# Antibody edits against a Sphingomonas DUF6894 family protein

Target, the DUF6894 family protein: MAIFFTHIMTANGLIADPEGQHFPTLEDACAATEVSARHLVADAIRNGENRVTLEFQIEDKFGVRLAILPVDAKITGGNCIPTK

Starting antibody Fv (chains H: and L:, each numbered sequentially; unprefixed residues are the target's): VH: EVQLVQSGGGLVKPGGSLRLSCAASGITLDNKAVSWVRQAPGKGLEWVSVIAKRGKIYYADSVKGRFTISRDNSKNTLYLQMNSLRAEDTAVYYCARLPSDIYDDDNSFYWGQGTLVTVSS VL: DIQMTQSPSSLSASVGDRVTITCRASQSIGYEYNWYQQKPGKAPKLLIYAAYFRLSGVPSRFSGSGSETEFTLTISSLHPDDFATYYCQQDDDSGQMTFGQGTKVEIK

Folding the sequences together gives this model.
């Protein structure tokens, strides 16, 4: 088990992970981050946002960045289009 | 262009103290993980201490309570205060800056030139 | 207590040989292994961070592999510049770093 810190870089700055979370491997930490990203995007869209742009950053205990997950999700806006 | 320049080593008697310095130029030490590693003559590498990027400090058990790592950001300098020195602390001491990011070109690992500390009667 | 064993302690090899160096931990420690190269009278050089990530400027013939308790540094085709001592290093949750005892790679 190793401890990983998953921070979120947004347009408004870094949202730090002060506690970290233990995973057996970096691959497991990345998989958990993918799940968190989907939940965060879903919540943002439900709250009225049409686009979510952010980056998850996974660090070790020394602050060395080991992986990133960029997120750019959007709802394409428009009027309902009549079929004919 | 990038340099970590070490100073402060020498000969000291058991029970004595020394302060090692590691001055950086061409790179900043602020907001970076920085470390001390030592190597006794003819022996392998031994970790001493690290300041993590976000400020947490770790020590090897063999030096805990005797050595203090610190950083002066205004001087871009890393220090190791060594107290209650013992013969087994005799080594070449290296300072190092850990990489910031594995993915980018900015993933360099920088080392000082090494400073000999000899603890002998 | 996590104990680290690096093997072999030394080896003789020829230019062009495939060289494999292994570190074993007494229990699983994840992927927090590093590999260092050191030539006599010089500071160490970091080759591999976190088991797999080759640093900038490190030749592609160096690769890291392994998981859990066993990690391996491989030099796919030995070059004259690769005759050196190699160290593995791991860290644990408390931030303790431990180096293996080293593997000296000598010309045959």
């Amino acid at each position: 088990m190793a401890i990983f810190f998953t921070h979120i870089m947004t347009a408004n700055g870094l949202i730090a992970d002060p506690e970290g979370q233990h995973f057996p491997t970096l691959e497991d930490a990345c998989a958990a981050t993918e799940v968190s990203a989907r939940h965060l995007v879903a919540d943002a869209i439900r709250n009225g946002e049409n686009r979510v742009t952010l980056e998850f950053q996974i660090e070790d205990k020394f602050g060395v960045r080991l992986a990133i997950l960029p997120v750019d999700a959007k709802i394409t806006g428009g009027n309902c289009i009549p079929t004919k | 262009e990038v340099q970590l320049v070490q100073s402060g080593g020498g000969l000291v008697k058991p029970g004595g103290s020394l302060r090692l310095s590691c001055a950086a130029s061409g790179i900043t030490l602020d907001n970076k993980a920085v470390s001390w590693v030592r190597q006794a003559p003819g022996k392998g590498l031994e970790w001493v201490s690290v300041i993590a990027k976000r400020g947490k400090i770790y020590y090897a058990d063999s030096v805990k309570g005797r050595f203090t790592i610190s950083r002066d950001n205004s001087k871009n300098t890393l220090y190791l205060q060594m107290n209650s020195l013992r013969a087994e602390d005799t080594a070449v001491y290296y300072c190092a800056r850990l990489p910031s990011d594995i993915y980018d070109d900015d993933n360099s690992f920088y080392w000082g030139q090494g400073t000999l500390v000899t603890v002998s009667s | 207590d996590i104990q680290m064993t690096q093997s072999p302690s030394s080896l003789s090899a020829s230019v062009g040989d495939r060289v494999t160096i292994t570190c074993r931990a007494s229990q699983s420690i994840g992927y927090e292994y590093n590999w260092y190269q050191q030539k006599p009278g010089k500071a160490p050089k970091l080759l591999i961070y976190a088991a797999y990530f080759r640093l900038s400027g490190v030749p592609s013939r160096f690769s890291g592999s392994g998981s859990e308790t066993e990690f391996t540094l491989t030099i796919s085709s030995l070059h004259p510049d690769d005759f050196a001592t190699y160290y593995c290093q791991q860290d644990d949750d408390s931030g303790q770093m431990t180096f293996g005892q080293g593997t000296k790679v000598e010309i045959k």

All structures and outcomes here come from computer prediction, and no binding has been measured.

## 1. H:S100D

What does an acid do in CDR-H3, as H:S100D? Computed binding stays about level. Like serine, H:Asp100 hydrogen-bonds to Arg65 backbone to backbone, which needs no particular side chain. Elsewhere, H:Lys53 loses its salt bridge to Glu59 and H:Arg54 leaves His7. The edit is not kept.

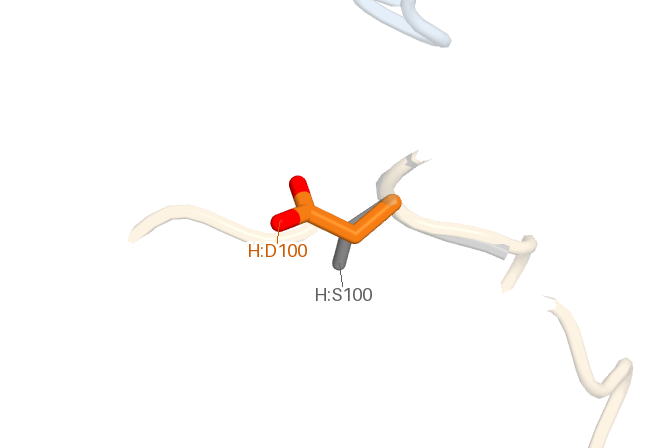
H:S100D, with no target residue near enough to draw; close-ups show old side chains gray, new ones orange and target residues blue. These views use one predicted model apiece and draw its polar contacts as dashes; the text goes by what most predictions agree on, which may be fewer bonds.

## 2. H:R54G

What follows when H:R54G removes a CDR-H2 side chain? Computed binding goes down sharply, and the mutant has no reliable pose. In the parent sequence, H:Arg54 lies against His7, hydrogen-bonds to it and forms a salt bridge with Glu59. Glycine can replace none of this, which probably explains the loss.

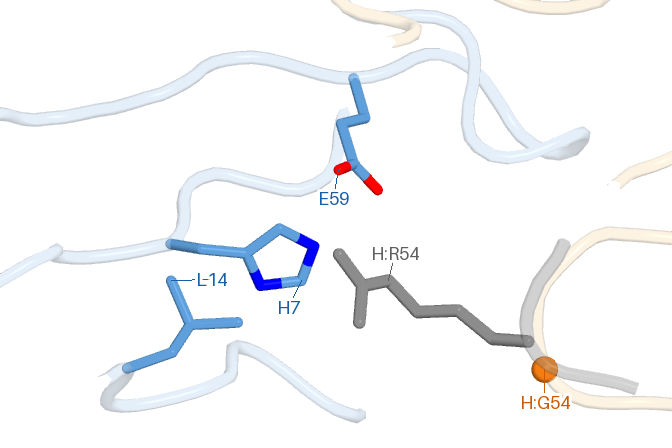
H:R54G laid onto the earlier pose, with His7, Leu14 and Glu59.

## 3. H:R54P

How does proline fare there, as H:R54P? The predicted loss is again large, with no dependable pose. Proline restricts the backbone and has neither the reach nor the charge to serve His7 and Glu59. Since flexible and rigid replacements fare alike, the missing arginine is the likelier cause.

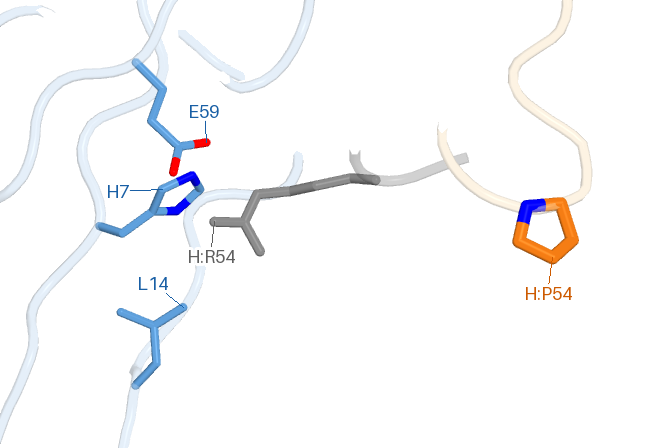
H:R54P laid onto the earlier pose, beside His7, Leu14 and Glu59.

## 4. H:S100T and L:D92L

What happens when H:S100T in CDR-H3 joins L:D92L in CDR-L3? Predicted affinity falls steeply, and the placement becomes uncertain. The original residues use their backbones, H:Ser100 bonding to Arg65 and L:Asp92 to Lys61. Branched threonine might disturb its loop, or leucine might remove useful charge near Lys61, but the mutant cannot separate these possibilities.

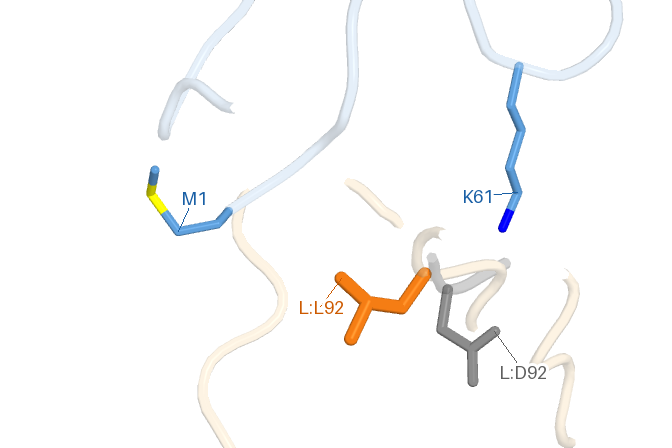
L:D92L with target residues Met1 and Lys61.

## 5. L:G30L

What comes of adding a side chain in CDR-L1 with L:G30L? The modelled interaction is essentially unchanged. L:Gly30 grazes Met1 and Pro24, while leucine only brushes Met1, apparently finding little to bury itself against. New contacts from L:Tyr31 to Ala2 and L:Asp91 to Lys61 bring no net benefit, so the parent sequence stays.

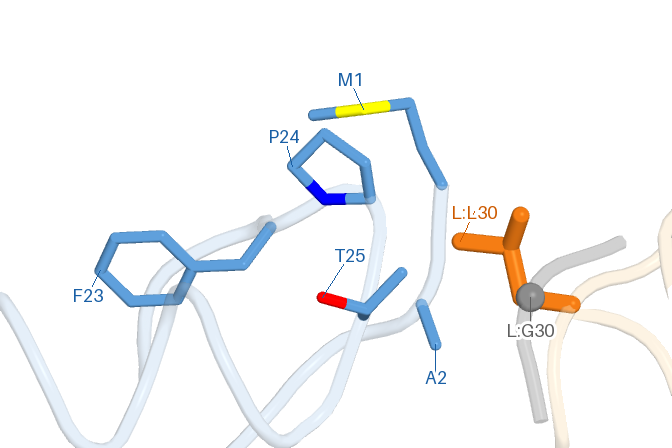
L:G30L among Met1, Ala2, Phe23, Pro24 and Thr25.

## 6. L:Y31E and L:D91T

How do L:Y31E in CDR-L1 and L:D91T in CDR-L3 act together? The modelled interaction gets stronger, and this mutant becomes the parent sequence. L:Glu31 rests against Thr25 as tyrosine does. L:Thr91 gives up aspartate's salt bridge to Lys61, but lies against that lysine and still touches Phe62. An uncharged side chain may suit a spot beside an aromatic ring, though neither edit can be credited alone.

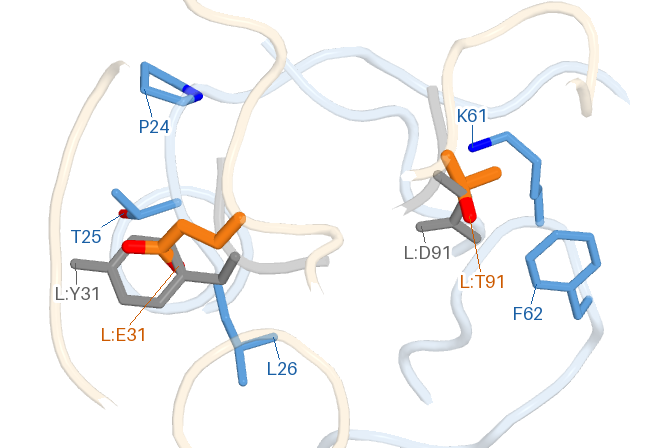
L:Y31E and L:D91T with Pro24, Thr25, Leu26, Lys61 and Phe62.

## 7. L:G95N

What is the effect of L:G95N in CDR-L3? Predicted affinity holds roughly steady. Glycine only skims Lys61, and asparagine finds no lasting partner, suggesting a peripheral position. L:Thr91 gains a backbone hydrogen bond to Lys61, while H:Tyr58 loses touch with Phe62. The edit is left behind.

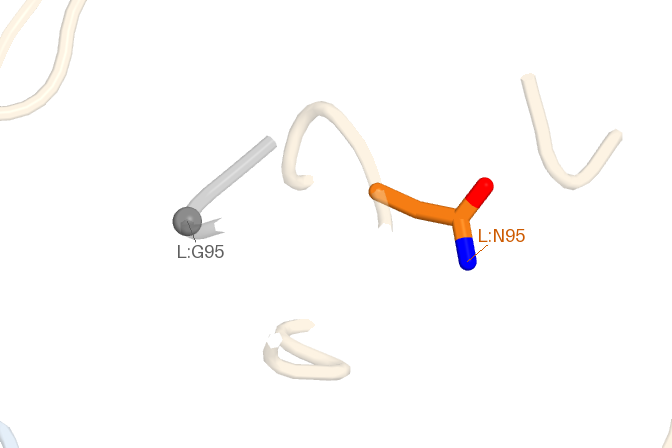
L:G95N, with the old binder laid onto the new pose and no target residue close enough to draw.

## 8. H:D101M

What if H:D101M swaps a CDR-H3 acid for a hydrophobic residue? The result is a large predicted loss, without a trustworthy pose. H:Asp101 lies along Arg65 and forms a salt bridge with it. Methionine could offer surface contact but no negative charge, so the charge pairing is probably what matters.

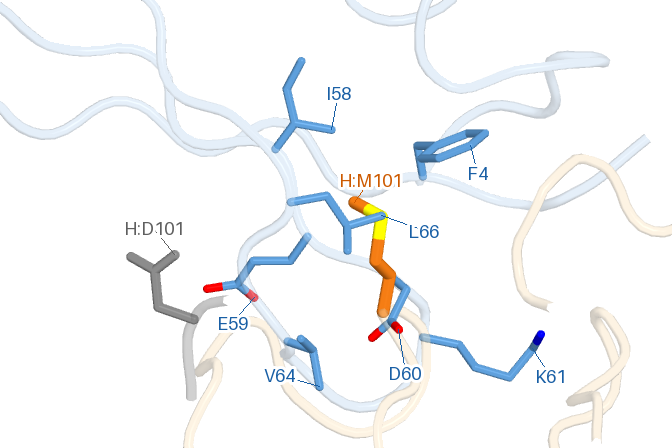
H:D101M laid onto the earlier pose, with Phe4, Ile58, Glu59, Asp60, Lys61, Val64 and Leu66.

## 9. H:I102V

What does trimming one carbon from CDR-H3 with H:I102V do? Computed binding goes up, and the edit is carried forward. Valine keeps isoleucine's backbone hydrogen bond to Arg65 and its hydrophobic contact with Leu66. The smaller residue may sit more comfortably against this target strand, but the unchanged contacts do not explain the gain.

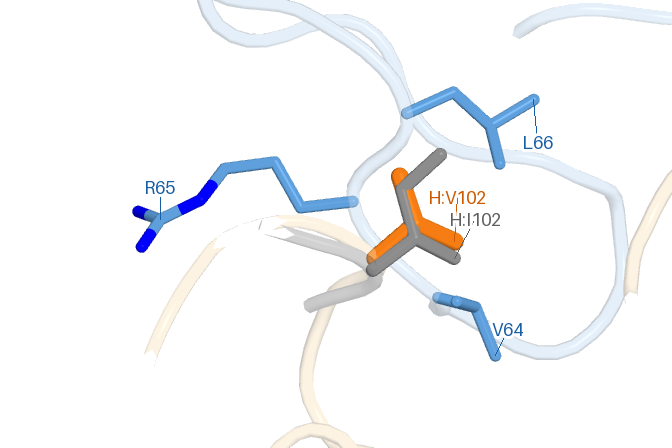
H:I102V beside Val64, Arg65 and Leu66.

## 10. H:Y58E and L:G30V

How does H:Y58E in CDR-H2 combine with L:G30V in CDR-L1? The modelled interaction gets much weaker, and no convincing pose emerges. H:Tyr58 leans on Lys61 and Phe62, whereas L:Gly30 merely grazes Met1, Ala2 and Pro24. Exchanging a ring for a charge beside Phe62 is a plausible cause, especially as position 30 tolerates leucine. Valine branches closer to the backbone, however, and may contribute.

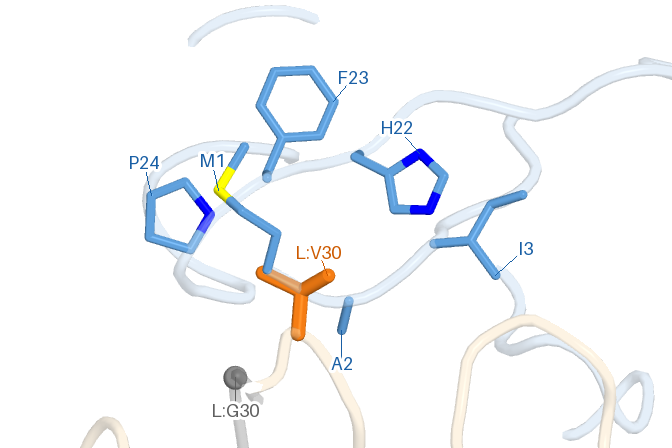
L:G30V laid onto the earlier pose, with Met1, Ala2, Ile3, His22, Phe23 and Pro24.

## 11. H:L98Y

What happens when H:L98Y puts a ring into CDR-H3? Predicted affinity rises, and the parent sequence takes on the edit. Tyrosine meets the same partners as leucine, Phe62 and Val64, and its broad face may cover this hydrophobic patch more fully. H:Tyr103 also regains the hydrogen bond to the Leu66 backbone seen in the starting design.

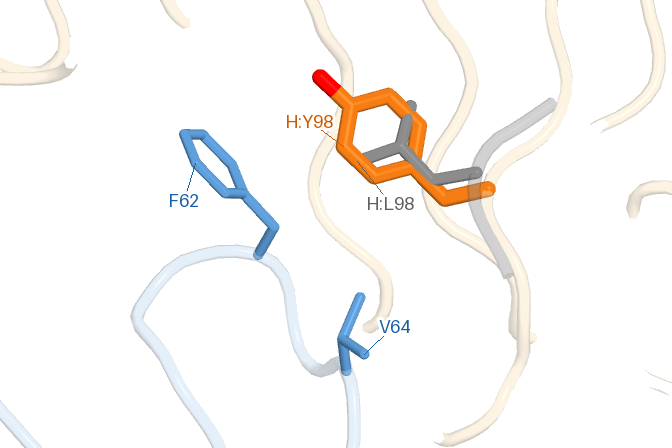
H:L98Y with Phe62 and Val64.

## 12. L:Y49V and L:D93Y

What results from the framework edit L:Y49V together with L:D93Y in CDR-L3? Computed binding goes far down, leaving the pose unresolved. L:Tyr49 hydrogen-bonds to Asp60 and nestles against Asp60, Val64 and Leu66, while L:Asp93 hydrogen-bonds to His22. Valine lacks tyrosine's hydroxyl and reach, and the new tyrosine adds bulk near His22. Either edit could be responsible.

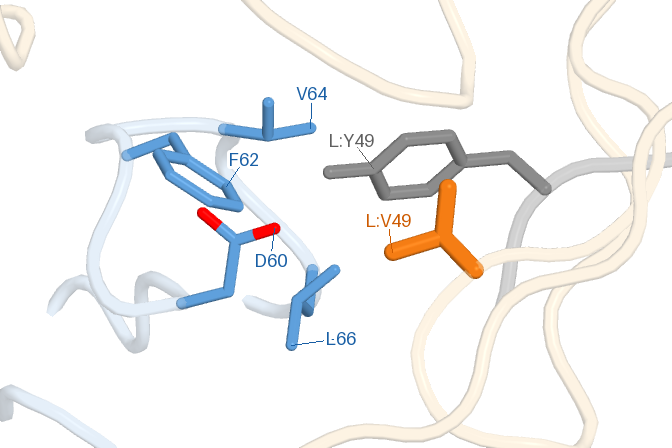
L:Y49V with Asp60, Phe62, Val64 and Leu66.

## 13. L:I29S and L:D93Q

How does the pair L:I29S in CDR-L1 and L:D93Q in CDR-L3 fare? Computed binding hardly moves. Serine, like isoleucine, makes only glancing contact with Met1 and Ala2. Glutamine trades aspartate's hydrogen bond with His22 for one to the Met1 backbone. The His22 bond therefore seems replaceable, at least in this pairing. Neither edit is kept.

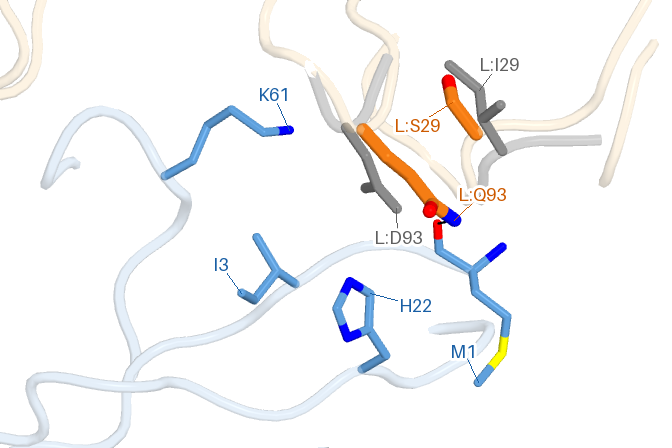
L:D93Q and L:I29S with Met1, Ile3, His22 and Lys61.

## 14. L:G30Y

What does an aromatic residue do in CDR-L1, as L:G30Y? Predicted affinity falls. Glycine skims Met1 and Pro24, and tyrosine just brushes Met1 and Ala2, so its bulk earns no firm contact. Given that leucine is neutral here, the rigid ring may be harder to accommodate, although the contacts show no clear cause.

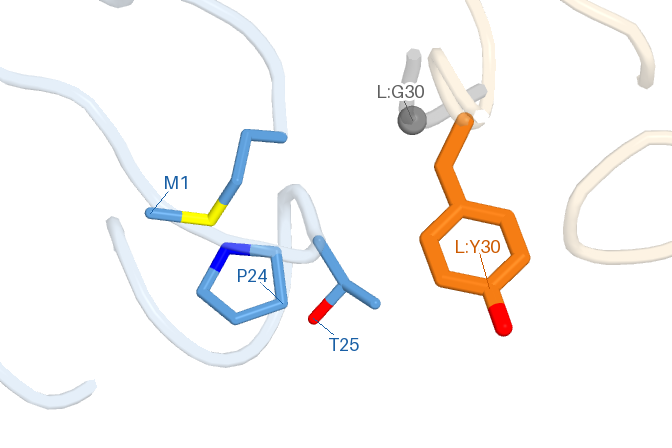
L:G30Y near Met1, Pro24 and Thr25.

## 15. L:Y49L

What does the single framework edit L:Y49L do? It brings a large predicted loss. Leucine keeps contact with Val64 but loses Leu66 and Asp60, including the hydrogen bond. A new bond from L:Glu32 to the Ile3 backbone does not compensate. The site appears to need tyrosine's ring and hydroxyl, which suggests that L:Y49V could account for the loss in mutant 12.

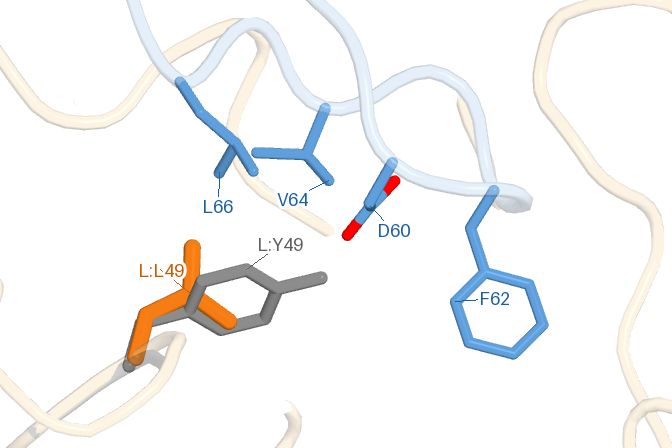
L:Y49L with Asp60, Phe62, Val64 and Leu66.

## 16. H:R54K

What happens when H:R54K exchanges one positive side chain for another in CDR-H2? The modelled interaction gets weaker, though less severely than with glycine or proline. Lysine hydrogen-bonds to the Asp17 backbone and abandons His7 and Glu59. Charge alone seems insufficient: arginine's flat guanidinium group, with its several hydrogen-bond donors, is probably better shaped to engage them together.

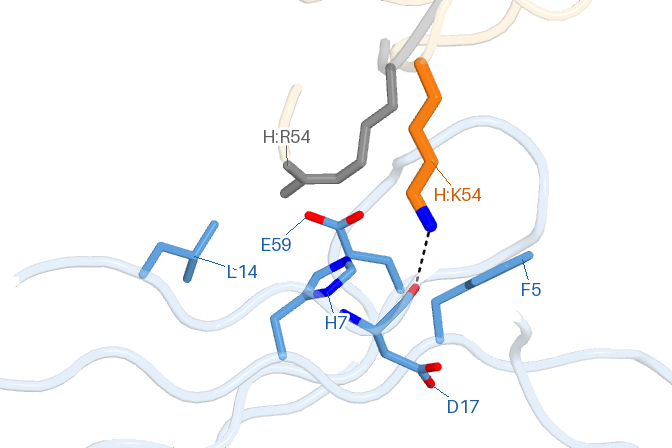
H:R54K with Phe5, His7, Leu14, Asp17 and Glu59.

## What this target wants from a binder

The best design is mutant 11, which carries L:Y31E, L:D91T, H:I102V and H:L98Y. Its computed binding is far stronger than that of the starting design, and its interface is predicted with moderate confidence.

Final sequence: VH: EVQLVQSGGGLVKPGGSLRLSCAASGITLDNKAVSWVRQAPGKGLEWVSVIAKRGKIYYADSVKGRFTISRDNSKNTLYLQMNSLRAEDTAVYYCARYPSDVYDDDNSFYWGQGTLVTVSS VL: DIQMTQSPSSLSASVGDRVTITCRASQSIGEEYNWYQQKPGKAPKLLIYAAYFRLSGVPSRFSGSGSETEFTLTISSLHPDDFATYYCQQTDDSGQMTFGQGTKVEIK

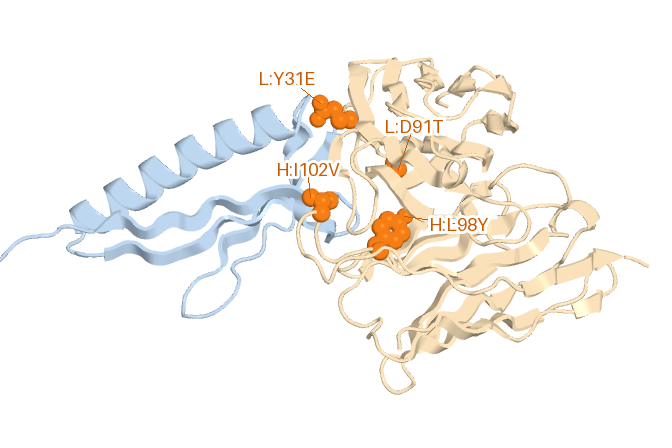
The final complex, with the target pale blue, the binder pale orange and side chains that differ from the start as orange spheres.

The interface centers on the target's stretch from Glu59 to Leu66. The predictions favor surrounding its Phe62 loop with uncharged side chains: H:Ala33, H:Val50, H:Ala52, H:Tyr58, H:Tyr98, L:Thr91 and L:Met97. Along the following strand, they favor backbone bonding from H:Ser100 and H:Val102 to Arg65, with compact H:Val102 and aromatic H:Tyr103 against Leu66.

The clearest predicted side-chain needs are arginine at H:54 for His7 and Glu59, an acid at H:101 for Arg65, and tyrosine at L:49 for Asp60, Val64 and Leu66. In the final model, H:Lys53 also pairs with Glu59 and L:Glu32 with Lys61, while L:Glu31, introduced together with L:Thr91, hydrogen-bonds to the Leu26 backbone.

The predictions argue against replacing H:Arg54, even with lysine, making H:Asp101 hydrophobic, or exchanging L:Tyr49 for an aliphatic residue. Less certainly, they disfavor an acid at H:58. Added bulk at the peripheral positions L:30 and L:95 brings no predicted gain, and a ring at L:30 is best avoided.